# Side-chain substitutions in a minibinder against an XRE family regulator

A histidine projects from a helix of the target, an XRE family transcriptional regulator, at a site that also includes basic side chains, glutamines and a glycine-rich loop. A series of variants of a 78-residue minibinder was ranked against this surface.

Target sequence: MRIRYTAPTPKDLRDLKERLDFSGKQMADLFGLASAQQWHKYCGGSEPREMSLPMLFLAGALLNRSFSVEEVFDWCRAVGAQIETSEPPATPVPDGEQQP

Starting binder sequence: GPPTKIELLEQLAGILARNPENDVFDEFFDKIYEIIYAIDDGKFDPAKANRILEDIAEYLRNAGEKEAYRVVRAAIAA

Here is the predicted structure of the unmutated complex.
């Protein structure tokens, strides 16, 4: 599969924050950023940063729980990442009982 | 030339970001950048922006944040 990607504009990202009614800190947490100030660097100012597809995909995956986010995090941990979350992840119903 | 209001507001945010654990500064980032966005969008309201910045300035003065205080005063004047 080939992916063609055009990043959301800074205004698109500001509109997203407004629709979610999130603080800048909550947006930073959603996009895997260290601070609200870093989130705002994508949203405007003198030299807006361009949002990468992986960052946007992470946010989309966390907001849309159509697949198990914790299973993906377990894969990332197996590669060597350290990942701590503050909420129970959306998990599939217990392994082997709901999926033939 | 002299720094623009946006440049001073970005400088202010950079100074405050040196203290990433300060929860009050997290609220200030949102307010500072909302002013920047208003300027970029042609929707700048000087009276509203100055009320916000004066509140931030008062907090910074009382907290002894001298560098940040000077920059926010410059941003109000710019």
């Amino acid at each position: 599969m080939r992916i063609r990607y055009t990043a959301p504009t800074p205004k698109d990202l500001r509109d997203l924050k407004e629709r979610l009614d999130f603080s800048g800190k909550q947006m930073a947490d959603l996009f895997g950023l260290a601070s609200a100030q870093q989130w705002h660097k994508y949203c405007g100012g003198s030299e807006p940063r361009e949002m990468s597809l992986p960052m946007l995909f992470l946010a989309g995956a966390l907001l849309n729980r159509s697949f198990s986010v914790e299973e993906v995090f377990d894969w990332c941990r197996a590669v060597g990442a350290q990942i701590e979350t503050s909420e129970p992840p959306a998990t599939p119903v217990p392994d082997g009982e709901q999926q033939p | 030339g002299p720094p623009t209001k946006i440049e001073l507001l970005e400088q202010l945010a950079g100074i405050l970001a040196r203290n990433p654990e300060n929860d009050v500064f997290d609220e200030f980032f949102d307010k500072i950048y909302e002013i920047i966005y208003a300027i970029d969008d042609g929707k700048f309201d000087p009276a509203k922006a100055n009320r916000i910045l004066e509140d931030i300035a008062e907090y910074l003065r009382n907290a002894g944040e001298k560098e940040a205080y000077r920059v926010v005063r410059a941003a109000i004047a710019a």

The effect of each substitution was inferred from a computer model's assessment of the interface, so structures and outcomes alike were predicted rather than measured.

In the starting design, the binder's second helix lay against that histidine, target His40. Binder Asp30 and Tyr37 hydrogen-bonded to it, and Tyr33 rested against it. On the same helix, Phe29 met target Ala36 and Gln37, and Asp41 paired with target Arg14. From the binder's first helix, Glu10 reached target Gly45 and Ser46, while Ala17 touched target Gln37. This design was the first running best.

## Trial 1: D30K/D41S

Variant D30K/D41S was predicted to be strongly affinity-lowering. Binder Asp30 had hydrogen-bonded to target His40 and the backbone of target Gly24, and Asp41 had formed a salt bridge with target Arg14. Without these carboxylates, the binder could not be placed reliably. Either substitution might have been responsible, and neither was kept.

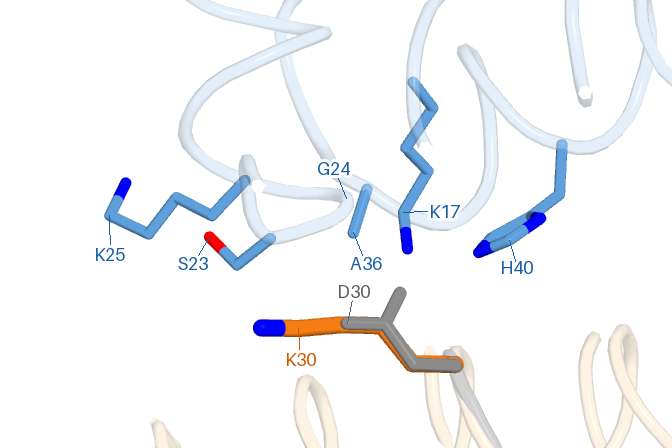
D30K, with the variant laid onto the earlier pose, showing the old side chain in gray, the new one in orange and target residues, including Gly24 and His40, in blue. In every panel, a dashed line is a polar contact in that particular model; the text goes by what most predictions agree on, which may be fewer bonds.

## Trial 2: D40Q

With D40Q, the binder was predicted to grip the target better. Asp40, on the binder's second helix, had only grazed target Gly44 and Gly45. Gln40 lay against Gly45 and hydrogen-bonded to its backbone. Glycine leaves the main chain accessible, and the longer amide side chain probably reached it more easily. D40Q entered the running best.

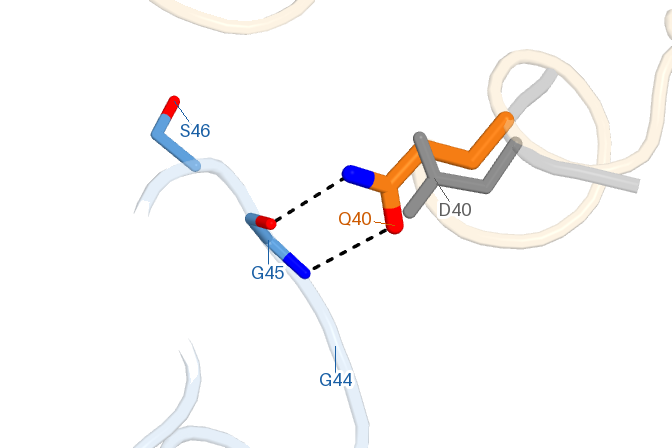
D40Q beside target Gly44, Gly45 and Ser46.

## Trial 3: D26N

Owing to D26N, the modelled complex weakened sharply. Asp26, on the binder's second helix, had rested against target Lys25, whereas the variant had no dependable binding position. Removing a negative charge beside a lysine may have mattered in this particular design, but the contacts did not establish the cause. Asp26 was retained.

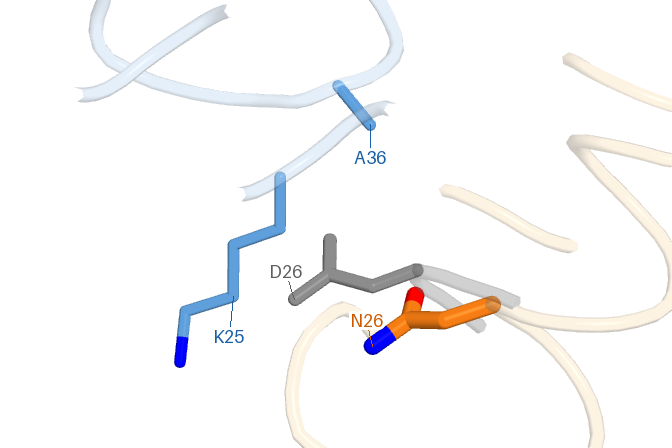
D26N beside target Lys25 and Ala36.

## Trial 4: E10Y

Variant E10Y was computed to lower affinity greatly. Binder Glu10 had hydrogen-bonded to the backbone and side chain of target Ser46, and with tyrosine no convincing complex emerged. A carboxylate can accept bonds from a backbone amide and a hydroxyl together, an arrangement that a bulky phenol probably could not reproduce. The running best stood.

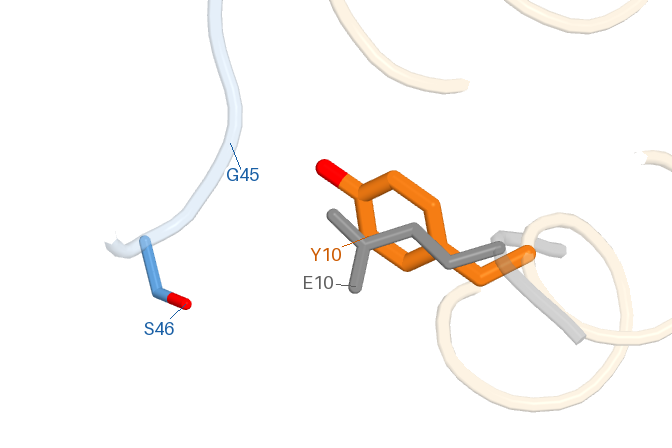
E10Y beside target Gly45 and Ser46.

## Trial 5: I6V/D30S

With I6V/D30S, the binder was expected to grip far worse. Ile6, on its first helix, had merely brushed target Ser46, while Asp30 had linked target Gly24 and His40. The variant's placement was uncertain. Serine, short and uncharged, seemed the likelier cause, although the trial did not separate the substitutions. Both were dropped.

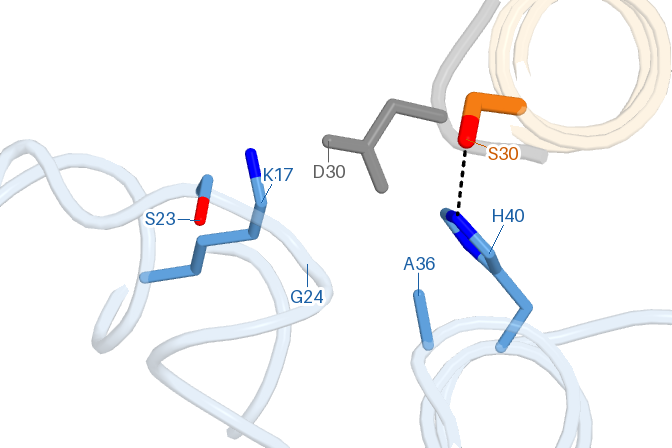
D30S near target Ser23, Gly24 and His40.

## Trial 6: A17D/F29A

Owing to A17D/F29A, the predicted complex strengthened greatly. Binder Asp17 preserved the contact that alanine had made with target Gln37 and added hydrogen bonds to target Ser35 and Gln38. Binder Ala29 still touched Gln37 but gave up the phenylalanine's contact with target Ala36. Meanwhile, binder Asp26 settled against Ala36 and bonded to its backbone.

The gain could have come from the new polar contacts at position 17, from the room left by the ring, or from both. The pair entered the running best.

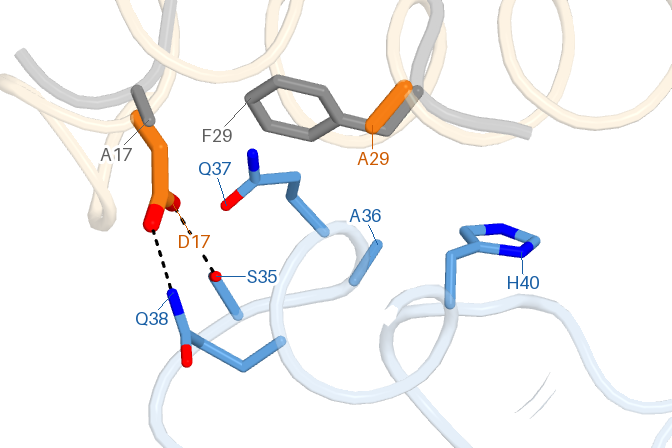
A17D/F29A near target Ser35, Ala36, Gln37 and Gln38.

## Trial 7: D17A

Variant D17A was predicted to be roughly affinity-preserving. Restoring alanine removed the hydrogen bonds to target Ser35 and Gln38 but kept the contact with target Gln37, and binder Ala29 now touched target Ala36.

This variant carried F29A without A17D, so it pointed to F29A as the main source of the preceding gain. Hydrogen bonds at an interface replace bonds to water, which may explain why those of Asp17 added little. The running best kept Asp17.

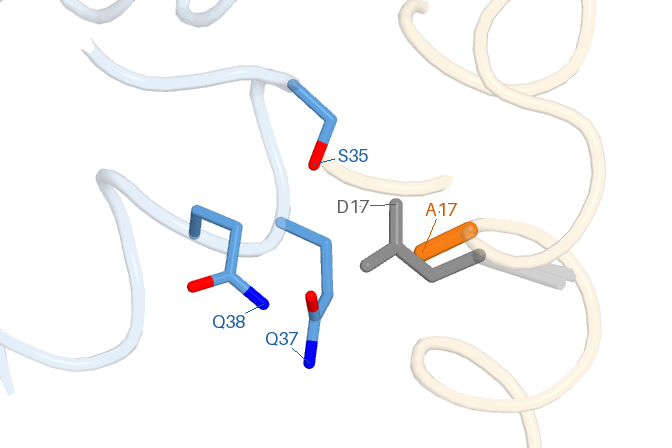
D17A beside target Ser35, Gln37 and Gln38.

## Trial 8: Y37R

With Y37R, the modelled binder held the target far less well. Binder Tyr37 had nestled among target Arg14, His40, Cys43 and Gly44, hydrogen-bonding to the histidine. Arginine kept contact only with Arg14, bringing positive charges together. Binder Asp41 also lost its salt bridge to Arg14, and Glu10 lost contact with target Gly45. Repulsion and the missing ring probably both contributed, and Tyr37 stayed.

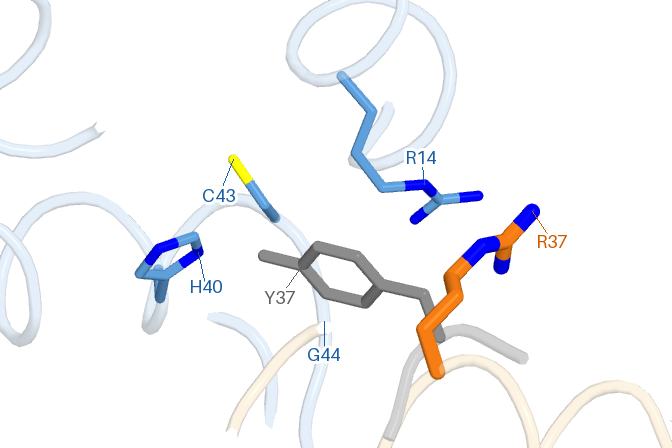
Y37R among target Arg14, His40, Cys43 and Gly44.

## Trial 9: D26N

Owing to D26N, the computed complex this time strengthened. Like the aspartate, binder Asn26 lay against target Lys25 and Ala36 and bonded to the Ala36 backbone, so the contacts did not explain the improvement.

The same substitution had fared very badly in trial 3, before A17D/F29A was present. Its effect thus depended on the surrounding sequence, perhaps because a neutral amide was easier to shield from water once this position lay against Ala36. D26N joined the running best.

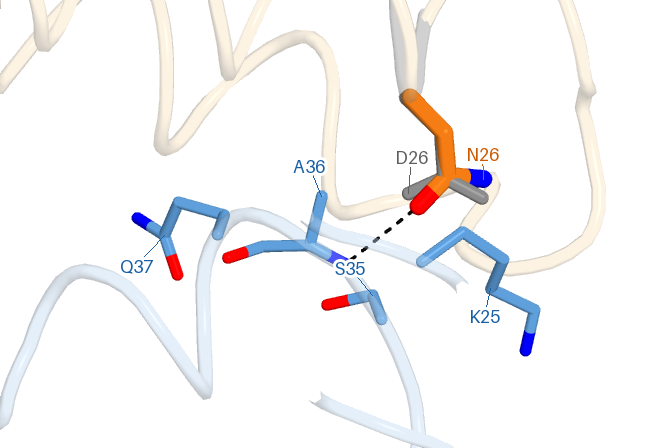
D26N near target Lys25, Ser35, Ala36 and Gln37.

## Trial 10: D30E

Variant D30E was modelled as strongly affinity-lowering. Binder Glu30 still bonded to target His40 but no longer to the Gly24 backbone. Elsewhere, binder Ala13 parted from target Gln37, Asp17 lost its bond to target Gln38, and Asn26 left target Lys25. Since the charge was unchanged, the extra methylene probably upset the spacing across the interface. Asp30 was kept.

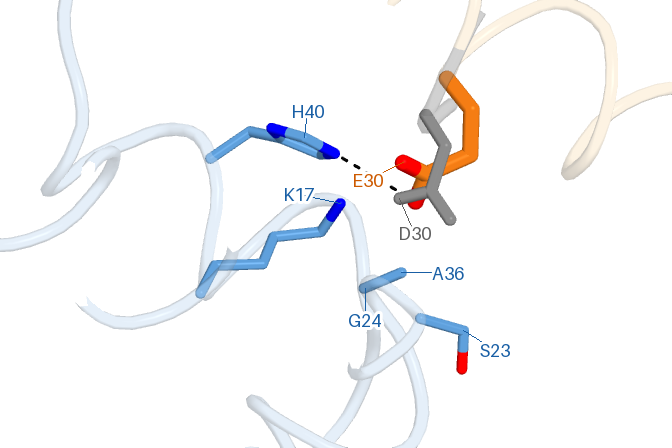
D30E near target Gly24, Ala36 and His40.

## Trial 11: E21L

With E21L, the predicted grip was about the same. Glu21, in a binder loop, had only skimmed target Lys25 and Ala34, and leucine made no consistent contact. The position appeared too peripheral for its charge to matter much. The running best was unchanged.

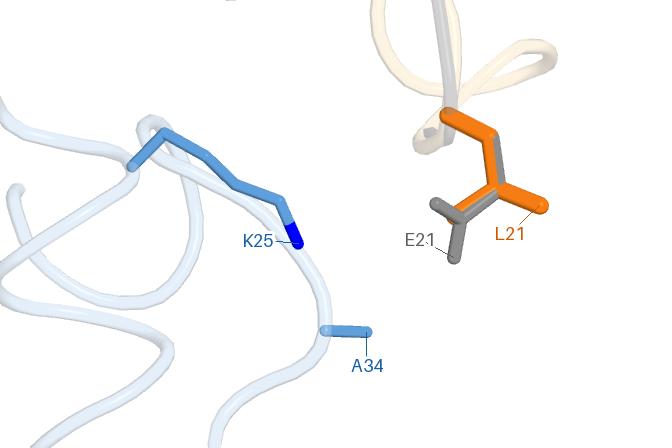
E21L with target Lys25 and Ala34.

## Trial 12: E10K

Owing to E10K, the complex was predicted to weaken greatly. Binder Lys10 lost the glutamate's hydrogen bonds to target Ser46 and made only glancing contact with that residue and Gly45. Binder Ala13 and Ala29 also separated from target Gln37, and Tyr37 from target Gly44. Lysine's ammonium group cannot accept hydrogen bonds, which probably made it a poor partner for this loop. It was not adopted.

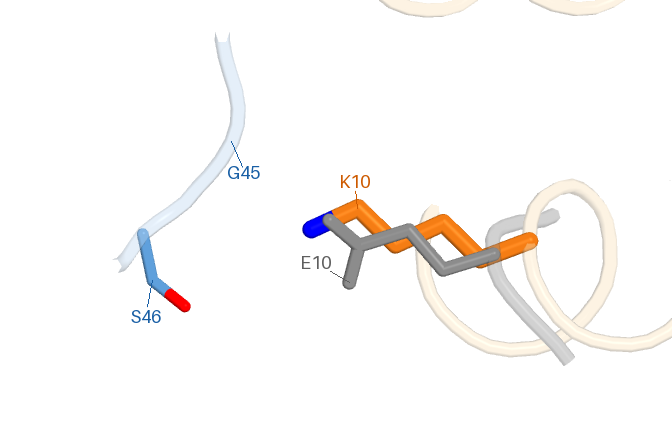
E10K beside target Gly45 and Ser46.

## Trial 13: D30Q

Variant D30Q was expected to reduce affinity severely. Binder Gln30 leaned on target His40 without the former hydrogen bonds to it or to target Gly24. Binder Asn26 lost its contact with target Lys25 and its bond to the Ala36 backbone, while binder Ala13 traded packing against target Gln37 for a bond through its own backbone. As with glutamate, a longer side chain seemed to fit poorly, and Asp30 remained.

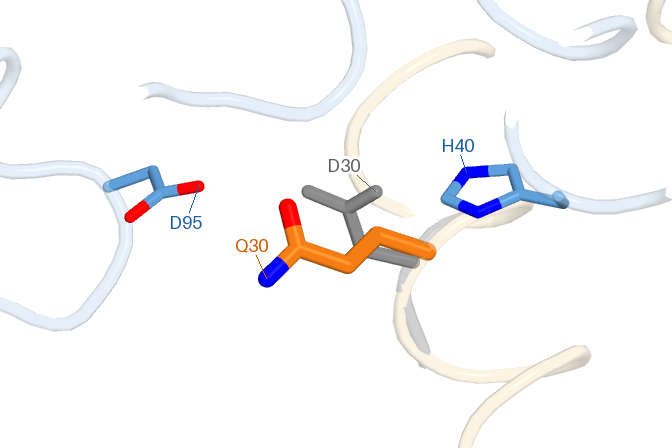
D30Q, with the old binder laid onto the new pose, showing target His40 and Asp95.

## Trial 14: E10L

With E10L, the binder was computed to grip worse. Leu10 could not hydrogen-bond to target Ser46 and only brushed target Gln37, Gly45 and Ser46. Target Gln37 gained a bond to the backbone of binder Gly14 and a contact with binder Tyr33, which may have made the loss milder than with lysine or tyrosine. The running best kept Glu10.

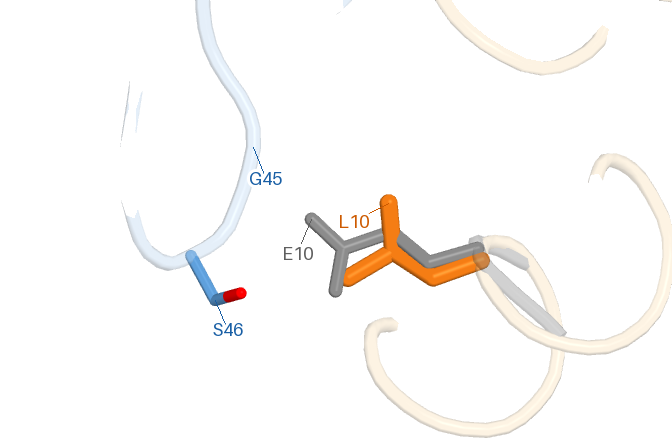
E10L beside target Gly45 and Ser46.

## Trial 15: E21D

After E21D, the modelled complex held together much as before. The shorter acid gave up the faint contacts of binder Glu21 with target Lys25 and Ala34 and found no lasting partner. Together with E21L, this suggested a tolerant loop position. Glu21 stayed in place.

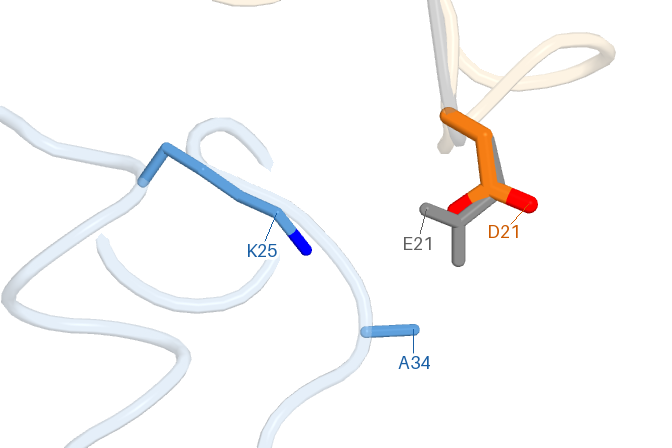
E21D with target Lys25 and Ala34.

## Trial 16: N26M

Variant N26M was predicted to be affinity-lowering. Binder Met26 lay against target Ser35 and Ala36 but lost the contact with target Lys25 and the bond to the Ala36 backbone. At target Gln37, binder Tyr33 gained contact as Ala29 lost it. Nonpolar packing apparently did not make up for the compact amide's fit, and Asn26 was retained.

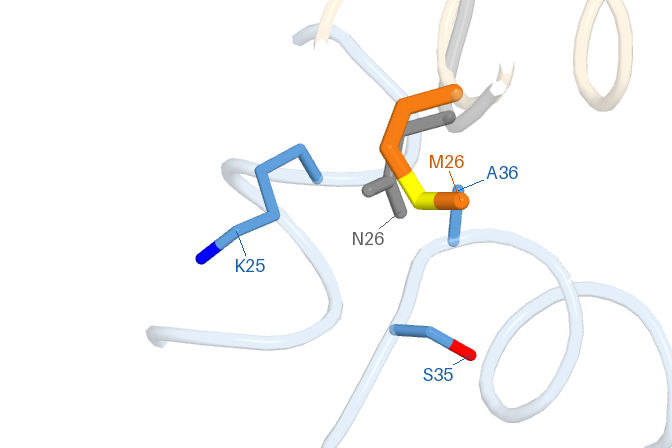
N26M near target Lys25, Ser35 and Ala36.

## Trial 17: Y37W

With Y37W, the expected grip was far worse, and the binder could not be positioned with any certainty. Tryptophan is aromatic but larger than tyrosine and lacks its hydroxyl. It probably could neither fit the space among target Arg14, His40, Cys43 and Gly44 nor reproduce the bond to His40. The running best stood.

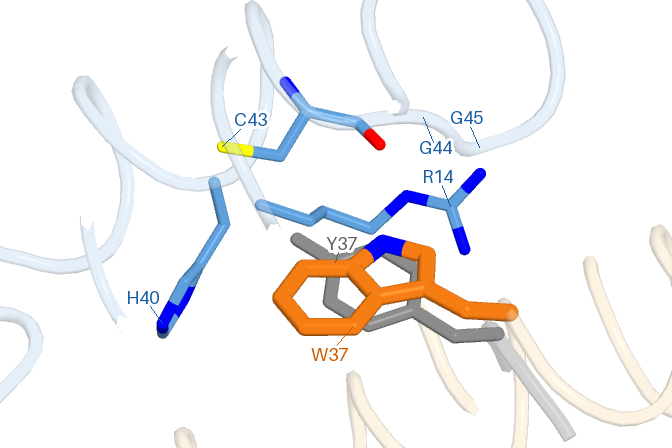
Y37W among target Arg14, His40, Cys43 and Gly44.

## Trial 18: D17P/D30V

Owing to D17P/D30V, the predicted complex weakened drastically, leaving no trustworthy arrangement of the chains. Proline could not make the bonds of binder Asp17 to target Ser35 and Gln38, and may have distorted the first helix. Valine could not make those of Asp30 to target Gly24 and His40. Earlier trials suggested that losing Asp30 would suffice, but proline's share was unresolved. Neither was kept.

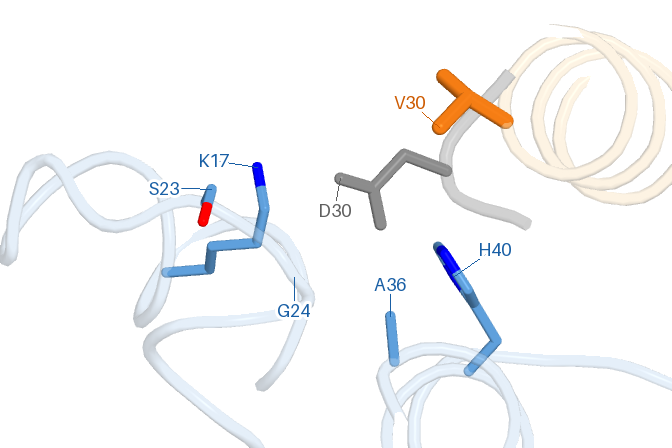
D30V near target Gly24, Ala36 and His40.

## The final design: A17D/D26N/F29A/D40Q

The best design overall came from trial 9, and its confidently modelled interface ranked far above that of the start.

Final binder sequence: GPPTKIELLEQLAGILDRNPENDVFNEFADKIYEIIYAIQDGKFDPAKANRILEDIAEYLRNAGEKEAYRVVRAAIAA

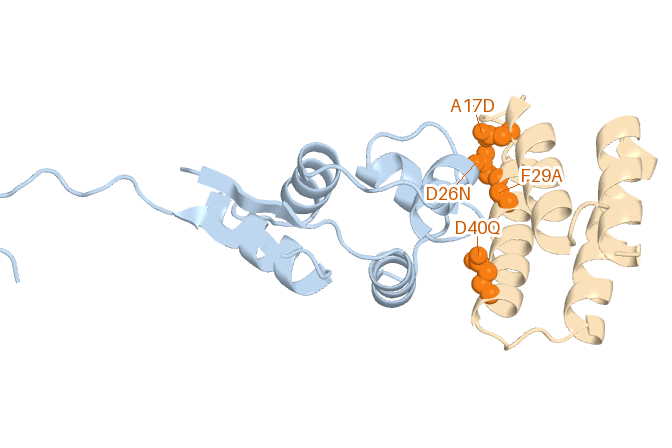
The whole final complex, with the target pale blue, the binder pale orange and the side chains that differ from the start as orange spheres.

## What the target wants from a binder

The predictions favored an interface carried by binder positions 10, 30 and 37. Position 30 called for aspartate, whose short carboxylate linked target His40 to the Gly24 backbone. Position 37 called for tyrosine, which combined ring packing with a bond to the same histidine. Position 10 did best with glutamate, bonded to target Ser46. Binder Ala13, Tyr33 and Asp41 also made contacts, the last a salt bridge to target Arg14, but none was tested alone.

Around this core, the predictions preferred a small residue at binder position 29 and a glutamine at 40 that reached the backbone of target Gly45. Asparagine was favored at 26, though only with A17D/F29A present. Position 17 accepted alanine or aspartate, and position 21 tolerated each residue tried.

The predictions argued against longer side chains at binder position 30, even of the same charge, against a positive charge or a larger ring at 37, against aromatic, aliphatic or basic replacements at 10, and against methionine at 26.